# Substitutions in a minibinder for 4-hydroxybenzoyl-CoA thioesterase

The starting design is a 65-residue minibinder that rests its first and third helices against 4-hydroxybenzoyl-CoA thioesterase from Pseudomonadota.

Starting design: SFKMSFDELAYLILFLYRYPSKERLDLIENARRNLEEMIENGEDSEVVRMFLDFVREQEERLRNS

Target: MSKHTFTRRHKIHFSECDPAGIVFYPQYFILFNDLTESWIDSLLPEGYQGLILGRRIGMPTVRLDASFTAISRFGDDVDLELDVDHVGNRSMSLELRCVGHDGVLRMAAKQTIVTTSLDTHQAVPIPEDLKAAIERR

On binder helix 1, Phe6 meets the target's Thr61 and Leu64, while Tyr11, Ile13, Leu14 and Tyr17 cover the target's Phe24, Pro26, Gln27 and Ile30. On helix 3, Val47, Met50 and Phe51 lie across a largely hydrophobic target surface made of Tyr25, Phe29, Leu64, Ala66 and Phe68.

All structures and effects on binding here are computed rather than measured. Each design is made from, and compared with, the best so far, called the parent sequence.

## L14V+E43Q+E46N

What happens when Leu14 shrinks to valine, Glu43 becomes glutamine and Glu46 becomes asparagine?

Prediction: The combination is expected to enhance affinity greatly, and it becomes the parent sequence. Val14 keeps leucine's partners, and Gln43, in a loop, still only grazes the target. On helix 3, Asn46 turns a glancing contact with target Ala66 into a hydrogen bond to its backbone. Binder Tyr17 also gains target Asp18 and Pro19, and binder Asp44 makes a backbone hydrogen bond to target Arg63. The new bonds may help, but no single substitution can be credited.

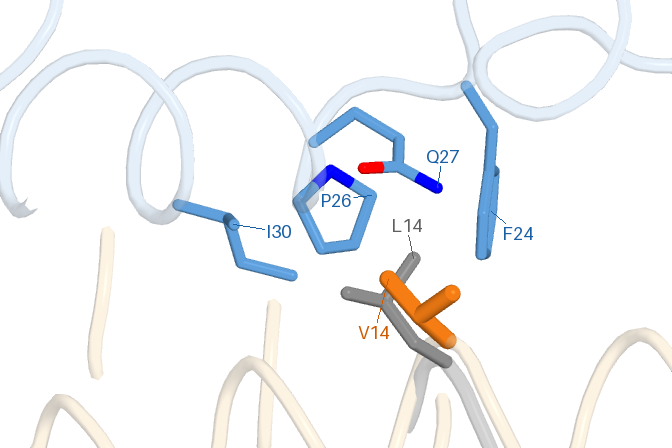
L14V beside target Phe24, Pro26, Gln27 and Ile30, with the old side chain gray, the new one orange and target residues blue. Throughout, dashed lines are the polar contacts of just the one model drawn; the text follows the consensus of the predictions, so the two can differ.

## I13Y+V14L

How does helix 1 fare with tyrosine at 13 and leucine back at 14?

Prediction: Predicted binding is far weaker. Ile13 and Val14 both lie against target Phe24 and Pro26, where larger side chains might be crowded. The variant cannot be placed reliably, so this remains a guess.

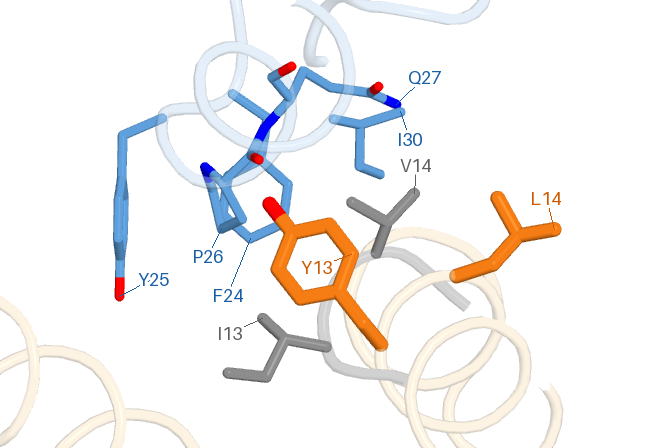
V14L and I13Y laid onto the earlier pose, near target Phe24, Pro26 and Ile30.

## D7S+N46V+F51M

What about serine at 7, valine at 46 and methionine at 51?

Prediction: This design is far inferior by the score, and its placement is uncertain. In the parent sequence, Asp7 touches target Asn33, Asn46 bonds to target Ala66, and Phe51 nestles against target Tyr25, Pro26 and Phe29. Losing the amide or the aromatic ring could each matter.

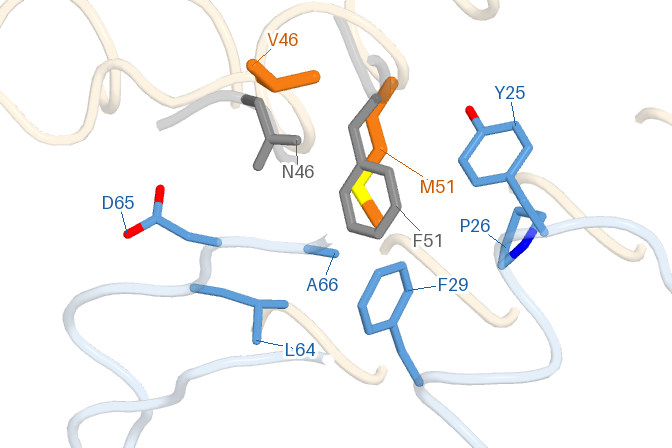
F51M and N46V with target Tyr25, Phe29 and Ala66.

## V47F

What does phenylalanine do in place of Val47?

Prediction: Predicted affinity is much lower. Valine fits between the target's helical Phe29 and strand residues Leu64, Asp65 and Ala66. No dependable arrangement emerges with phenylalanine, whose ring is plausibly too large for that space.

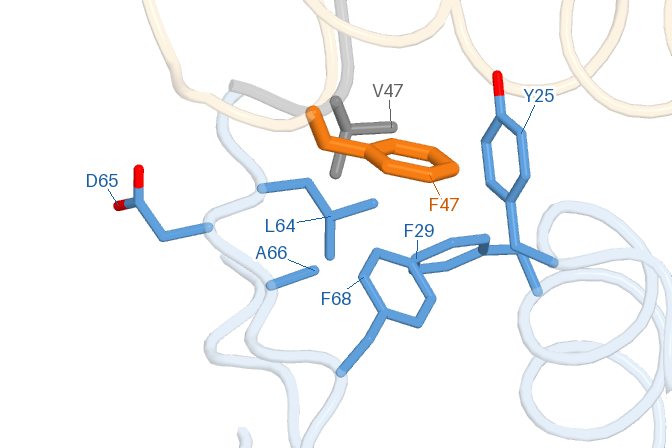
V47F among target Phe29, Leu64, Asp65 and Ala66.

## D44A

Does trimming loop residue Asp44 to alanine matter?

Prediction: The substitution is predicted to be tolerated, with essentially no change, and the parent sequence keeps Asp44. The backbone hydrogen bond to target Arg63 disappears and alanine finds no lasting partner, suggesting that this bond contributes little.

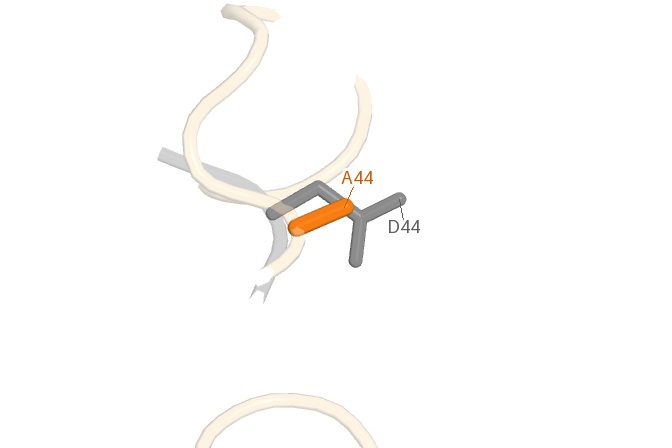
D44A, with no target residue near enough to be drawn.

## F51I

How does isoleucine compare with Phe51?

Prediction: It is expected to reduce affinity sharply. The binder no longer settles into a clear position. Isoleucine is hydrophobic too, but its branched shape probably cannot match the ring's fit against target Tyr25, Pro26 and Phe29.

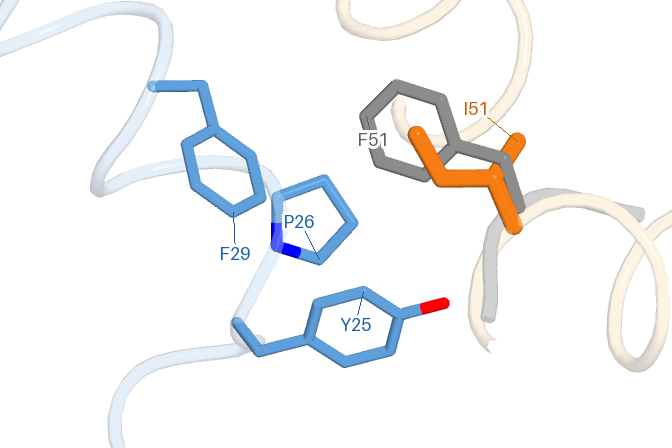
F51I beside target Tyr25, Pro26 and Phe29.

## A10I+Y17L+M50V

What follows from isoleucine at 10, leucine at 17 and valine at 50?

Prediction: The set is predicted to be very damaging, leaving no trustworthy structure. It enlarges Ala10, which skims target Pro26, Phe29 and Ile30. It also removes Tyr17's ring from target Asp18, Pro19 and Phe24, and shortens Met50 beside target Tyr25 and Phe68. Any of these could be responsible.

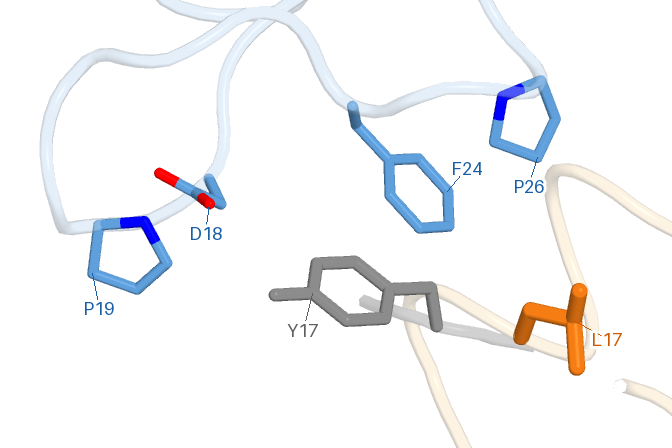
Y17L with target Asp18, Pro19, Phe24 and Pro26.

## M50Y

And if Met50 alone becomes tyrosine?

Prediction: Predicted binding is weaker. Tyrosine still touches target Tyr25 but loses both the backbone hydrogen bond to it and the contact with target Phe68. Binder Asp7 and Asp44 also let go of their partners. Flexible methionine seems to follow this surface better than a rigid ring.

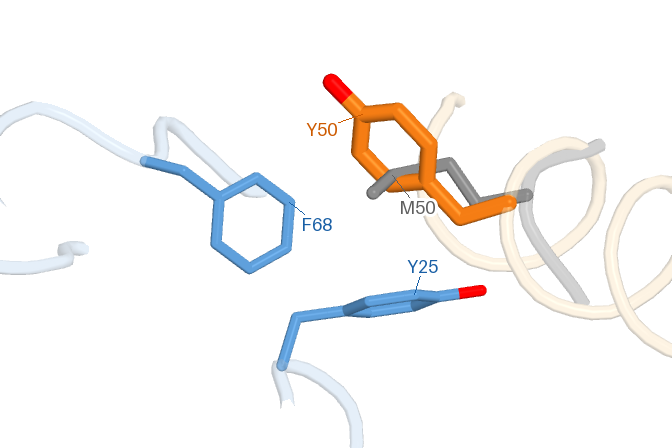
M50Y beside target Tyr25 and Phe68.

## Y11R

What does arginine do in place of Tyr11 on helix 1?

Prediction: Predicted affinity is much higher, and Arg11 joins the parent sequence. Arginine keeps tyrosine's contact with target Ile30 and adds a salt bridge to target Asp34. Its hydrocarbon stem and positive tip appear well suited to a hydrophobic spot with an acid next door.

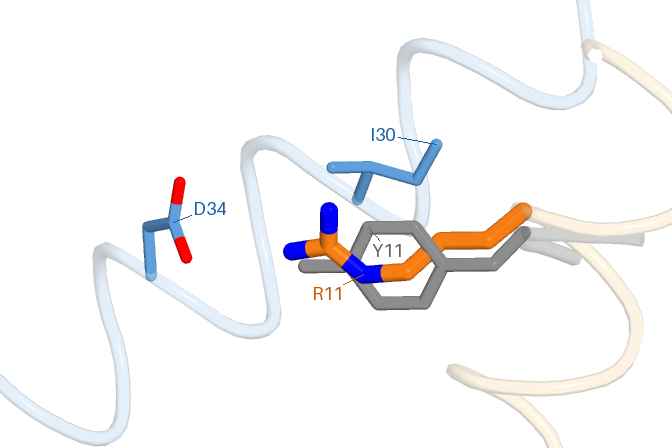
Y11R with target Ile30 and Asp34.

## F51W

How does tryptophan compare with Phe51?

Prediction: It is far inferior by the score. Trp51 reaches target Tyr25 and Phe29 but loses Pro26. Being aromatic is apparently not enough, and the larger ring may sit less snugly.

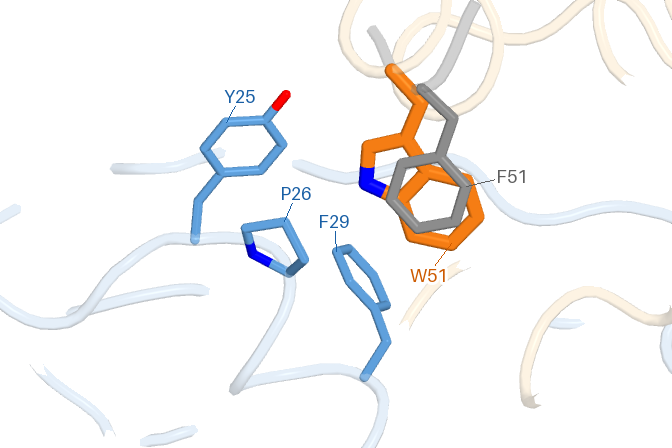
F51W beside target Tyr25, Pro26 and Phe29.

## F6V+R18K

What happens with valine at 6 and lysine at 18, toward opposite ends of helix 1?

Prediction: Predicted binding is stronger, and both substitutions are carried forward. Val6 keeps target Thr61 but gives up Leu64. Where Arg18 rested against target Ser15, Lys18 hydrogen-bonds to its backbone. Binder Gln43, Ser45 and Asn46 gain contacts with target Val62, Leu64 and Asp65, respectively. A closer fit along that strand may contribute, though the two substitutions' effects cannot be separated.

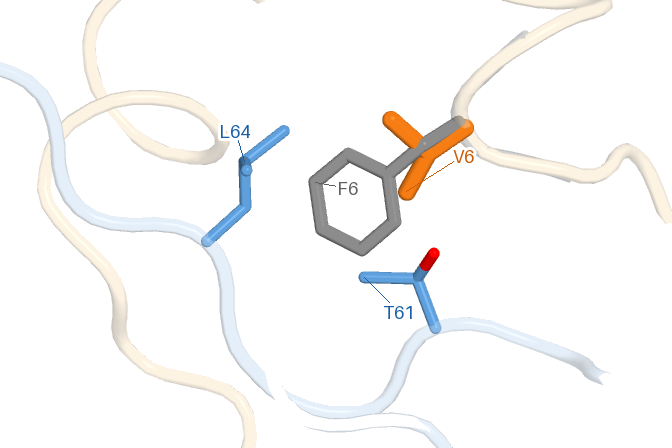
F6V beside target Thr61 and Leu64.

## D7N+A10K+N46S

What about asparagine at 7, lysine at 10 and serine at 46?

Prediction: Together they are expected to reduce affinity greatly, and the binder's position is unresolved. Asp7 loses its charge beside target Asn33, a long charged chain replaces Ala10 against target Ile30, and serine may be too short to keep Asn46's bond to target Ala66. Which matters most is unknown.

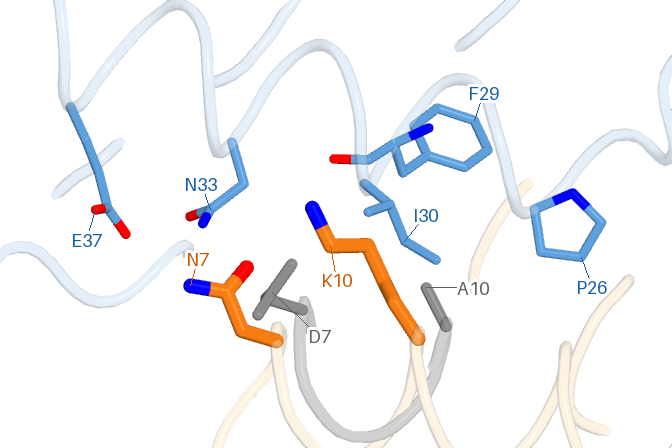
A10K and D7N laid onto the earlier pose, near target Phe29, Ile30 and Asn33.

## D7V

Does changing Asp7 alone to valine matter?

Prediction: Predicted affinity is about the same, so Asp7 stays. Valine retains target Asn33 and adds Ile30, to no evident benefit. The negative charge here appears dispensable.

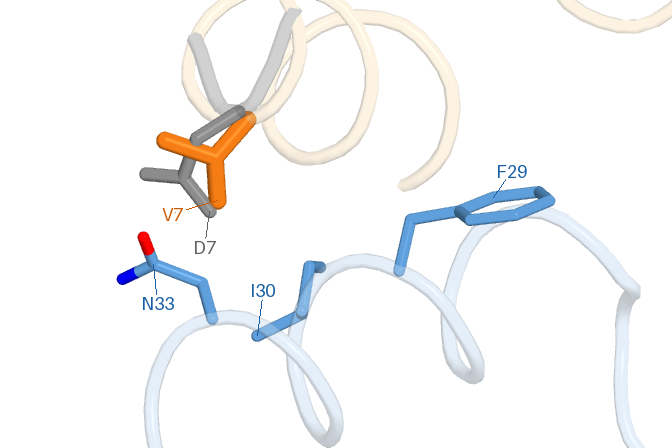
D7V with target Phe29, Ile30 and Asn33.

## Y17H

How does histidine fare in place of Tyr17?

Prediction: The substitution is predicted to be damaging. Tyrosine leans on target Asp18 and Phe24, whereas histidine holds no consistent contact, perhaps because its smaller, more polar ring covers less surface. Binder Lys18 also loses its bond to target Ser15, although binder Val14 picks up target Ile30.

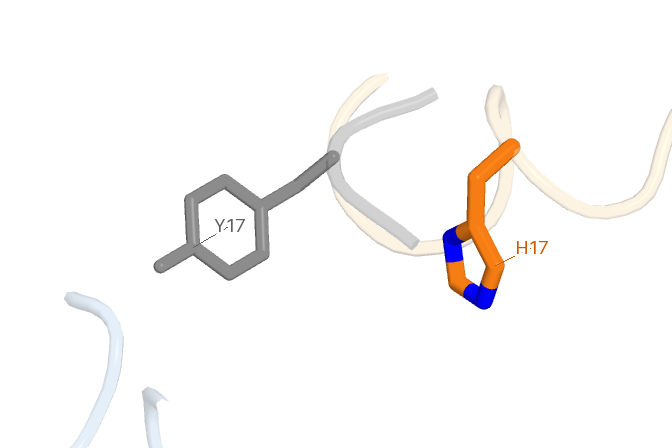
Y17H with the old binder laid onto the new pose and no target residue near enough to be drawn.

## K18E+N46V+F51R

What follows from glutamate at 18, valine at 46 and arginine at 51?

Prediction: Predicted binding is far weaker, with no reliable complex to inspect. Glu18 and Val46 lack side-chain donors for the backbone of target Ser15 and Ala66, and Arg51 brings charge to the surface around target Phe29. Each is a plausible cost.

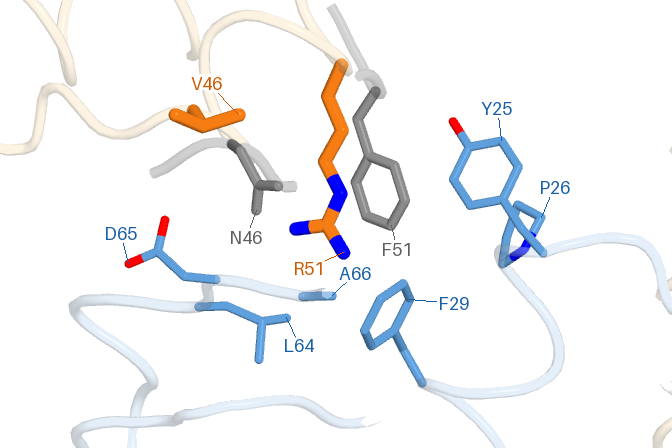
F51R and N46V laid onto the earlier pose, near target Tyr25, Phe29 and Ala66.

## I13M+V47L+F51W

What do methionine at 13, leucine at 47 and tryptophan at 51 do together?

Prediction: Predicted affinity is much lower. Met13 loses target Phe24. Leu47 reaches target Phe68 but trades a backbone hydrogen bond with Leu64 for one to Asp65, and Trp51 swaps target Pro26 for Leu64. The binder's loop contacts shift, and its Arg11 salt bridge breaks. F51W was very costly alone, so the other two cannot be judged.

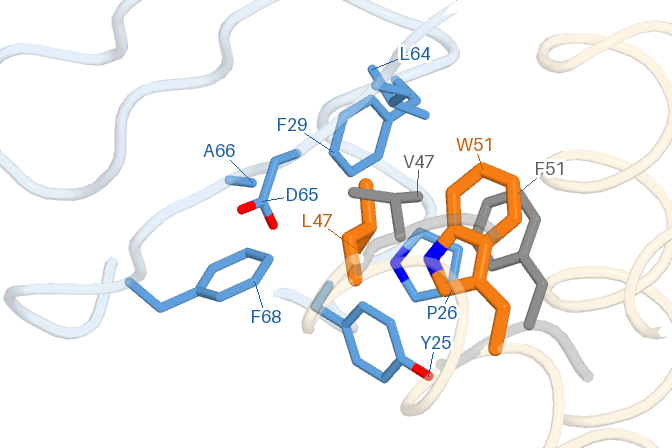
V47L and F51W among target Tyr25, Phe29, Leu64 and Phe68.

## L14V+E43Q+E46N+Y11R+F6V+R18K

The best design carries these six substitutions, and its predicted binding is far stronger than the starting design's, with a confidently modelled interface.

Final design: SFKMSVDELARLIVFLYKYPSKERLDLIENARRNLEEMIENGQDSNVVRMFLDFVREQEERLRNS

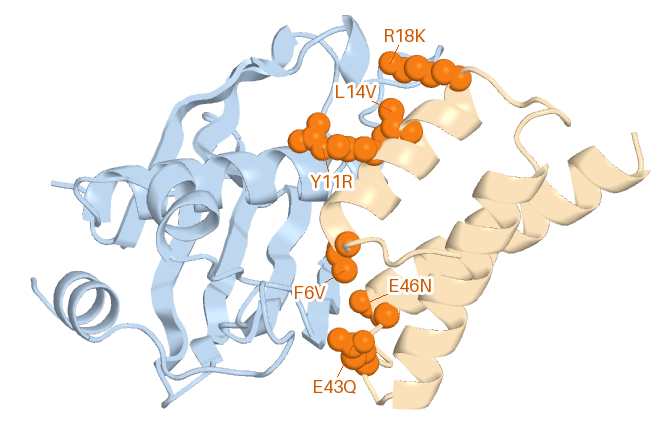
The final complex, with the target pale blue, the binder pale orange and the changed side chains as orange spheres.

## What this target wants

The predictions favor closely fitted hydrophobic side chains on binder helix 3: small Val47 between target Phe29 and the strand, flexible Met50 against target Tyr25 and Phe68, and Phe51 over target Tyr25, Pro26 and Phe29. On helix 1, they favor Tyr17 against target Asp18 and Phe24, and Arg11 spanning target Ile30 and Asp34.

Less certainly, since they changed only in combinations, they favor compact side chains at binder positions 6, 10, 13 and 14, and hydrogen-bond donors at 18 and 46 that reach the target's backbone. The binder's Asp7 and Asp44 each tolerate a small nonpolar replacement.

The predictions argue against rings at 47 or 50, histidine at 17, and either isoleucine or tryptophan at 51. Shape and well-placed polar groups appear to count for more here than added hydrophobic bulk.